# Side-chain changes in an antibody Fv modelled against a phage tail assembly chaperone

The target was the phage tail assembly chaperone protein (TAC) from Amphritea atlantica.

Target sequence: MPLFDPKKTRLGKPVKKSFMGADVYILTGLNALQGIRFHEELAALDDKAEDFKVRYDAAVVKHRVVNAKGEPLYSDTVDELAKNHDSKLISQLCTVVLSAMDAPHQVGDAVKN

Starting Fv, numbered sequentially along each heavy (H:) and light (L:) chain: VH: QVQLVQSGAEVKKPGASVKVSCKASGYFPPYYSYHWVRQAPGQGLEWIGKIKLRNGKTHFNQKFEDRATLTVDRSTSTVYMELSSLRSEDTAVYYCAKSVPLQPTYWGQGTTVTVSS VL: DIQMTQSPSSLSASVGDRVTITCRTSGNIGNFLAWYQQKPGKAPKLLIYNAFIRDDAVPSRFSGSGSGTDYTLTISSLQPEDFATYYCQHEFWSAWTFGGGTKVEIK

The two are predicted to dock like this:
Amino acid sequence: MPLFDPKKTRLGKPVKKSFMGADVYILTGLNALQGIRFHEELAALDDKAEDFKVRYDAAVVKHRVVNAKGEPLYSDTVDELAKNHDSKLISQLCTVVLSAMDAPHQVGDAVKN
Amino acid sequence: QVQLVQSGAEVKKPGASVKVSCKASGYFPPYYSYHWVRQAPGQGLEWIGKIKLRNGKTHFNQKFEDRATLTVDRSTSTVYMELSSLRSEDTAVYYCAKSVPLQPTYWGQGTTVTVSS
Amino acid sequence: DIQMTQSPSSLSASVGDRVTITCRTSGNIGNFLAWYQQKPGKAPKLLIYNAFIRDDAVPSRFSGSGSGTDYTLTISSLQPEDFATYYCQHEFWSAWTFGGGTKVEIK
Repeated sequence: MPLFDPKKTRLGKPVKKSFMGADVYILTGLNALQGIRFHEELAALDDKAEDFKVRYDAAVVKHRVVNAKGEPLYSDTVDELAKNHDSKLISQLCTVVLSAMDAPHQVGDAVKN
Repeated sequence: QVQLVQSGAEVKKPGASVKVSCKASGYFPPYYSYHWVRQAPGQGLEWIGKIKLRNGKTHFNQKFEDRATLTVDRSTSTVYMELSSLRSEDTAVYYCAKSVPLQPTYWGQGTTVTVSS
Repeated sequence: DIQMTQSPSSLSASVGDRVTITCRTSGNIGNFLAWYQQKPGKAPKLLIYNAFIRDDAVPSRFSGSGSGTDYTLTISSLQPEDFATYYCQHEFWSAWTFGGGTKVEIK
């Protein structure tokens, strides 16, 4: 009986996508600390507020869009993204994140968070 | 680890109350919300309400607001739904479900509640 | 509150057919939409969440599409195990709302 390979629990690499003619990288899986930070930020949003969708999209982009080195592309807060960035473009980038997360049941892929 | 286990079937008389439990195995982080949904025989799915674990805040379908109560016991990782002033039309399967954004929603197995005279 | 209008309410189809089920919402729900499959006597089974994302172990013949107020579940080649009732559901806007369901029956 083969031994379980501990590398099978490692996160996969960021997924490369194109946005506005440039490369962006998407975290489809998060480590434990990243996951806690992301989910706590989303849980703190007021889901009755008029701007909930705008802030939701900003949070997804902030926590899941990275550069080629895997570092967050945006240093902005969610509030700064919601106030100072084009909401249509942030929403479109959020859609790119969601499209990268629609990965089929592939053996060996990182578990998506 | 994503398993939600609900309490067993209940038979109640009109006017009584029922309290259904939903126990999470293991992970019970505060950023989860727990929802209750029911389905009467041959009918669709009907949302009852939710409780946010972070702050205990609840939000109900207006239909149930006067009769439904959601609580949490963090020491046992258990969420409760209580429905009072039961009527025959409350006969249904009651489901709990837990959710967090960008993760799948996980459902309990359901609890059959029968209200009969 | 968001109202969900699911169509058709029922359909008859043969194995191998392409099946399309639609969900129209009363306001823009920003991809906060899920699709469920339910067979008699069983809990709802999640198929698609966030409009596009297949749940783990869901066959690739199931796909979600749409945006804004119009969303679609597609079964590209219907299989015998796919005869069930399907529900759309809005989540994360103050409340959950379910569509009325679509019963997919064998022809």

All structures and binding effects described here were computed, not measured.

## The light-chain loops and CDR-H2

L:F32V + L:S94P amounted to a neutral change for predicted binding, so the starting design remained the baseline. In CDR-L1, valine kept the phenylalanine's contact with target Y56 but lost F52 and K53. In CDR-L3, proline gave up a backbone hydrogen bond to target D47. The binder also moved, which may have offset these losses.

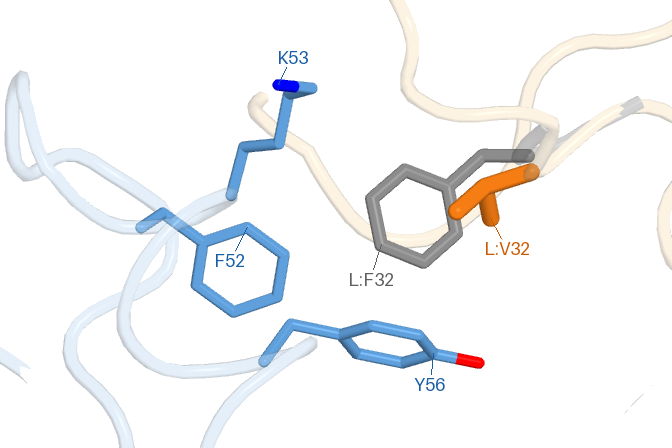
L:F32V beside target F52, K53 and Y56, with the old side chain gray, the new one orange and target residues blue. These views use one predicted model apiece and draw its polar contacts as dashes; the description keeps to bonds found in a majority of the models.

With H:K52R + L:I53V, predicted binding went down. H:K52 had hydrogen-bonded to the backbone of target A43, and L:I53 had rested against target M101. The variant could not be placed reliably, so the loss could not be traced to either change.

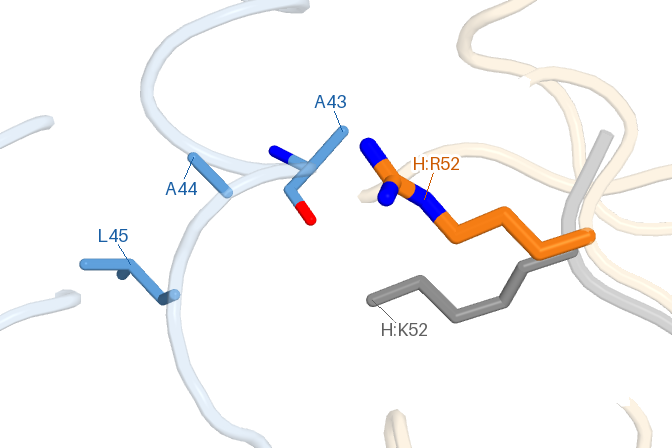
H:K52R laid onto the earlier pose, near target A43, A44 and L45.

L:I53M + L:S94R seemed to diminish predicted affinity, and its placement was also uncertain. Methionine replaced the branched side chain at target M101 with a more flexible one, while arginine brought bulk and charge beside target D47. A nearby acid evidently did not guarantee a benefit from arginine.

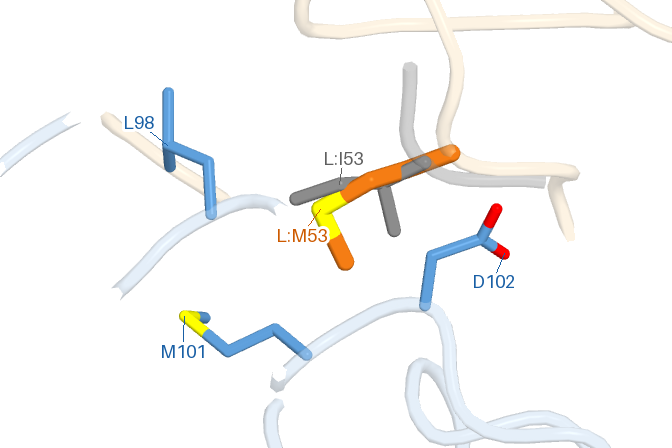
L:I53M near target L98, M101 and D102.

## Around target H39 and K53

The H:V100L + L:G30W variant was predicted to bind better and became the baseline. Leucine preserved the CDR-H3 contact with target H39. In CDR-L1, tryptophan lay against target K53, which glycine had only grazed, plausibly covering the lysine's aliphatic stem. H:H59 lost its contact with target K48. Neither change was tested alone.

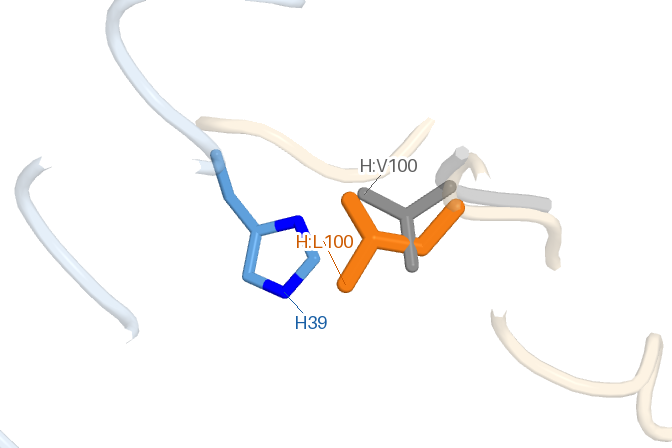
H:V100L beside target H39.

The H:Y31M + L:F32M change seemed to hurt modelled binding. H:Y31, in CDR-H1, had spanned target I36, H39 and E40, whereas methionine reached only H39. L:M32 made little contact where phenylalanine had met target F52 and Y56, and the salt bridge from H:R54 to target E40 disappeared. Flexible chains apparently covered these surfaces less well than the rings.

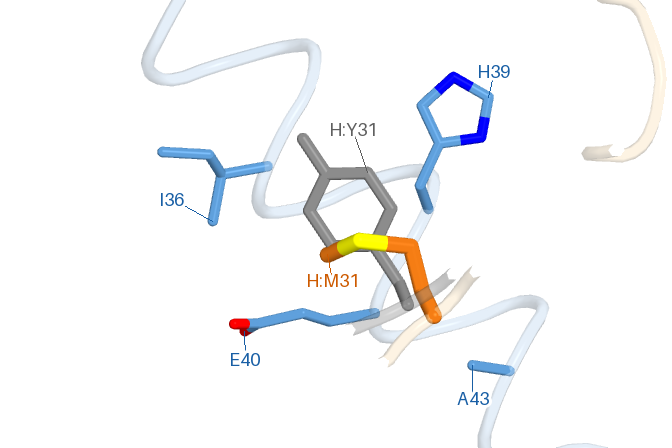
H:Y31M near target I36, H39, E40 and A43.

The predicted outcome of H:R54K + L:F32S for engagement of the target was a loss. Lysine retained the charge but not the salt bridge to target E40. Serine, small and polar, made no lasting contact in place of the packing against target F52 and Y56.

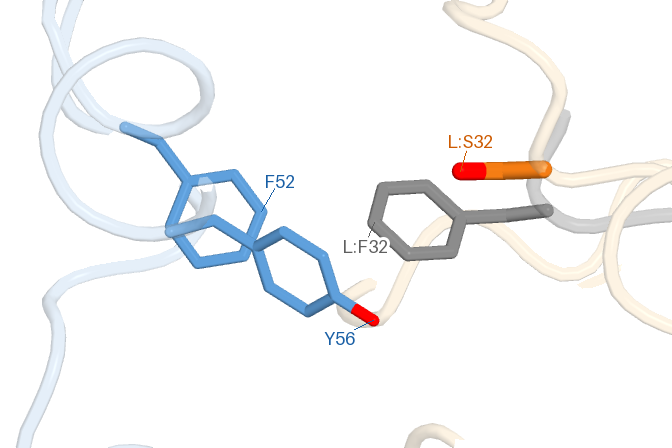
L:F32S near target F52 and Y56.

## CDR-L3 and the hydrophobic contacts

L:F92T + L:S94K represented a large downgrade in predicted binding, with no dependable model of the complex. L:F92 had only brushed target D47, while the L:S94 backbone had hydrogen-bonded to it. Lysine may have crowded this target loop, although removing the neighbouring ring could also have altered CDR-L3.

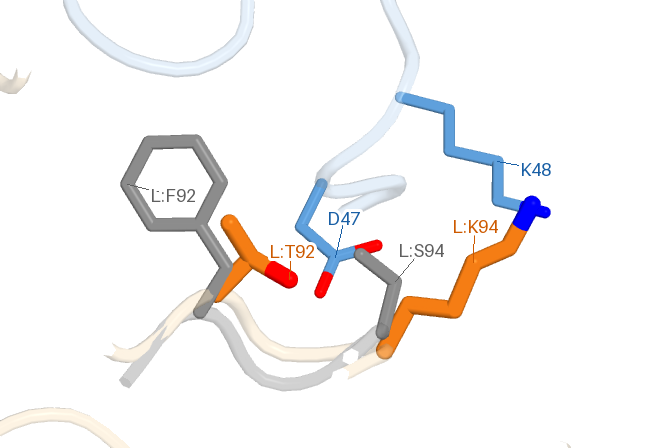
L:S94K and L:F92T laid onto the earlier pose, near target D47 and K48.

For L:W30G + L:F52A, computed binding fell. Restoring glycine removed most of the contact with target K53, and alanine in CDR-L2 could not reach target L98 as phenylalanine had. H:L102 also lost L98, while H:H59 regained target K48. The reduced nonpolar coverage was a likely cause.

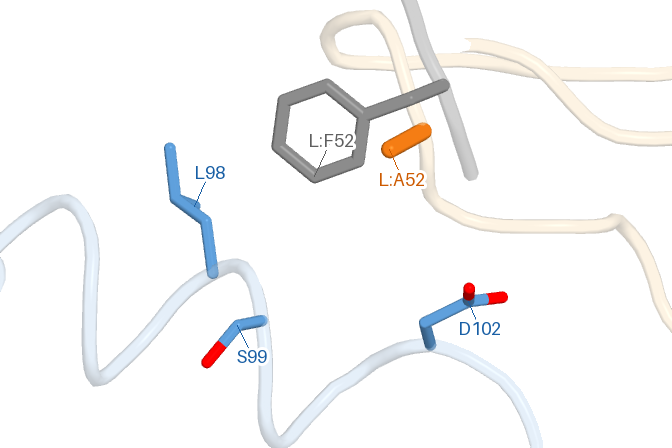
L:F52A near target L98, S99 and D102.

H:Y31L + H:L102V appeared to reduce predicted affinity sharply, leaving the binding mode unresolved. Besides removing the ring at target I36, H39 and E40, it shortened the CDR-H3 leucine that had touched target F38, L98 and M101. Valine may have been too short for that hydrophobic patch, but its effect was not isolated.

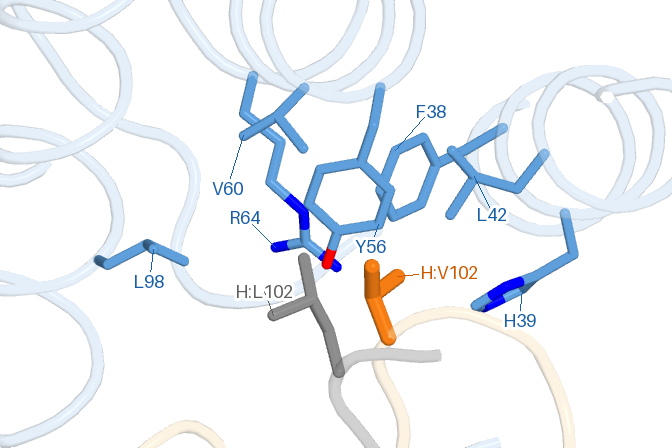
H:L102V laid onto the earlier pose, among target F38, H39, L42, Y56, V60, R64 and L98.

The L:L33V + L:W93K variant bound better in the prediction and was carried forward. L:33 made no persistent target contact with either side chain. L:W93 had touched target L42 and formed a backbone hydrogen bond to D47; lysine instead lay against target K48, a like-charge pairing that hardly explained the gain.

The binder also settled differently. H:L100 gained target A43, H:P101 gained F52, and H:L102 exchanged F38 and L98 for Y56, which L:F32 released. This rearrangement may have mattered more than the lysine's own contact.

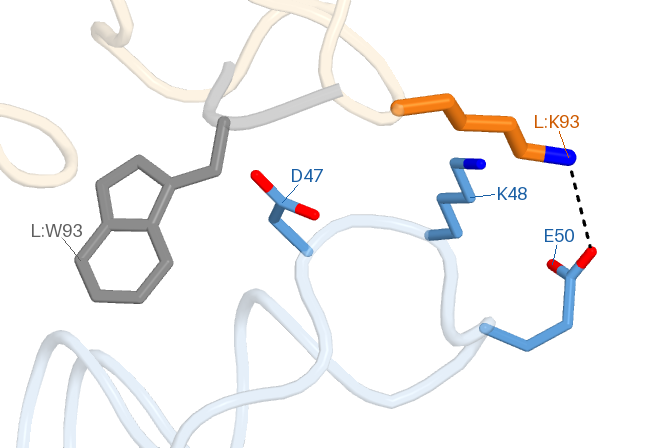
L:W93K near target D47, K48 and E50, with the old binder laid onto the new pose.

## Around target D102 and D47

L:I53V alone seemed to help predicted binding and entered the baseline. Isoleucine had touched only target M101, whereas valine met L98, M101 and D102, and L:R54 gained a salt bridge to D102. The shorter side chain probably let CDR-L2 sit closer. This cast suspicion on H:K52R in the earlier pairing, although the baseline had since changed.

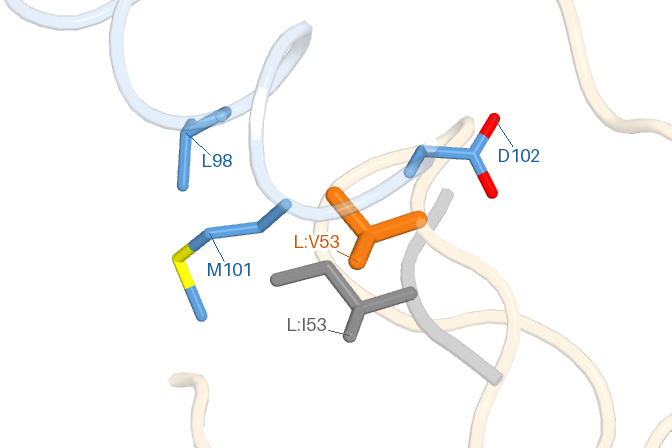
L:I53V beside target L98, M101 and D102.

The computed outcome of L:S94E was a large loss, and no reliable complex emerged. Serine had hydrogen-bonded to target D47 and touched K48. Glutamate could have been repelled by D47, but designs carrying arginine or lysine here had also lost ground. Poor tolerance of long, charged side chains would fit all of these, along with the neutral proline design.

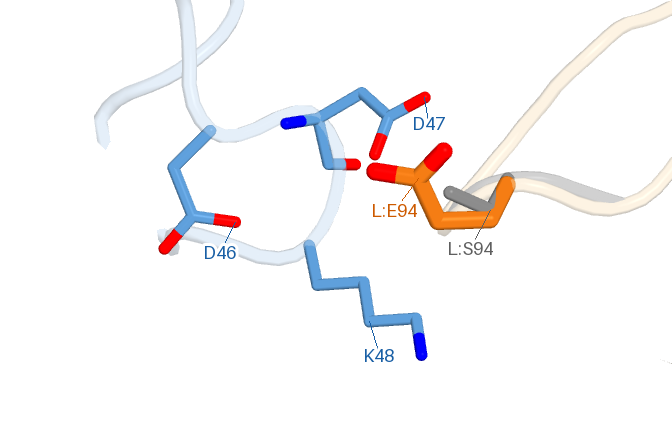
L:S94E laid onto the earlier pose, near target D46, D47 and K48.

L:N50D + L:R54L was a severe downgrade for modelled binding, again with uncertain placement. L:N50 had hydrogen-bonded to target Y56 and touched L98, while L:R54 had held target D102 through a salt bridge and a backbone hydrogen bond. Adding an acid and removing a base may have made CDR-L2 a poor match for this partly nonpolar, partly acidic surface.

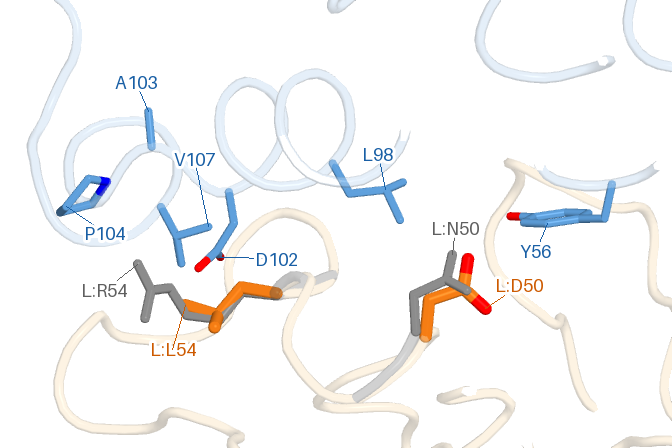
L:R54L and L:N50D laid onto the earlier pose, near target Y56, L98, D102, A103, P104 and V107.

## CDR-H1, CDR-L1 and CDR-H3

With H:Y31I + L:N31Y, predicted binding went up, and the pair joined the baseline. Isoleucine gave up a hydrogen bond to target H39 but still touched H39 and E40, and added A43. L:N31 had made no stable contact; tyrosine lay against target K53, Y56, C94 and L98 and hydrogen-bonded to D57. H:P101 also gained a backbone hydrogen bond to target Y56.

The ring and hydroxyl suited this mixed surface, although the two changes were not separated. The gain came despite losing the bridge from H:R54 to target E40, the hydrogen bond from L:N50 to Y56, and the H:Q103 contact with F38.

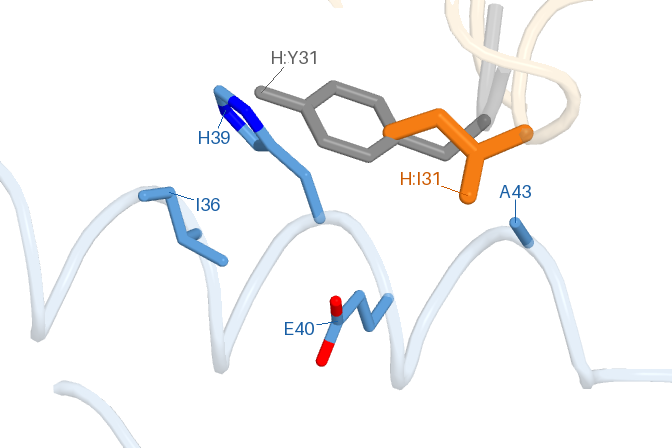
H:Y31I near target I36, H39, E40 and A43.

H:P101V seemed to leave predicted affinity intact and was not retained. Valine kept target L42 and added F52, but lost the backbone hydrogen bond to Y56. The extra packing, including that of H:L100 against L42, may have balanced the loss.

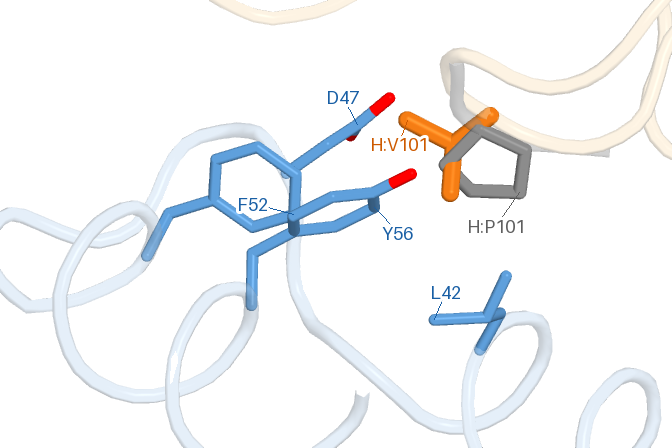
H:P101V near target L42, D47, F52 and Y56.

The H:L100I + L:R54P variant was predicted to bind about as well as the baseline, which was kept. Isoleucine added target L42 to H39 and A43, while H:P101 lost L42 and H:I31 lost H39, so packing was mostly redistributed. L:R54 had by then only skimmed target D102, and proline's contact was similarly faint.

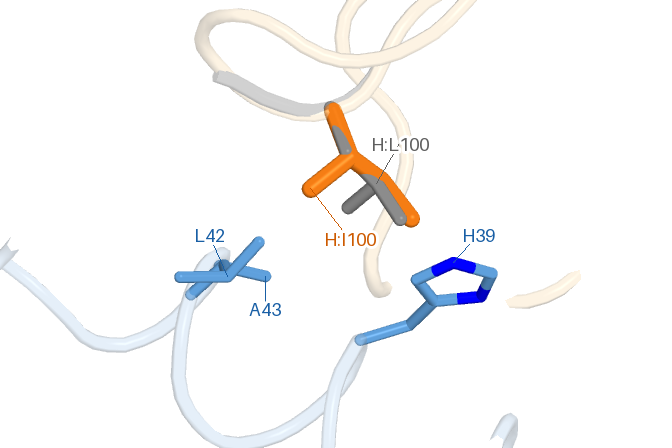
H:L100I beside target H39, L42 and A43.

## The complete interface

The best design combined H:Y31I + H:V100L + L:G30W + L:N31Y + L:L33V + L:I53V + L:W93K. It was predicted to bind far better than the starting Fv, and its interface was modelled with confidence.

Final sequence: VH: QVQLVQSGAEVKKPGASVKVSCKASGYFPPIYSYHWVRQAPGQGLEWIGKIKLRNGKTHFNQKFEDRATLTVDRSTSTVYMELSSLRSEDTAVYYCAKSLPLQPTYWGQGTTVTVSS VL: DIQMTQSPSSLSASVGDRVTITCRTSGNIWYFVAWYQQKPGKAPKLLIYNAFVRDDAVPSRFSGSGSGTDYTLTISSLQPEDFATYYCQHEFKSAWTFGGGTKVEIK

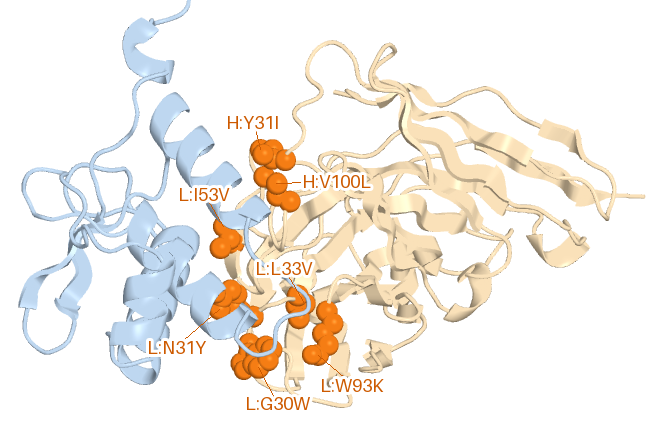
The final complex, with the target pale blue, the binder pale orange and side chains differing from the start as orange spheres.

On the target's helices, the predictions favored broad, largely nonpolar coverage. Branched aliphatic residues at H:31 and H:100 covered target H39 and A43, while proline or valine at H:101 met L42, and H:L102 met F52 and Y56. Aromatic residues at L:30, L:31 and L:32 surrounded target K53, with L:Y31 also reaching D57. L:F52 and a compact valine at L:53 suited target L98 and M101.

Around the target loop, the models favored retaining polar contacts: H:K50 formed a salt bridge with D47, H:K52 bonded to the A43 backbone, and H:H59 and a small serine at L:94 engaged K48 and D47, respectively. L:E91 remained close to D47, an untested like-charge pairing.

The clearest predicted liability was glutamate at L:94, and long basic residues there were also suspect. Paired changes suggested further caution about arginine at H:52, an acid at L:50, methionine or serine at L:32, and shortening H:L102 or L:F52.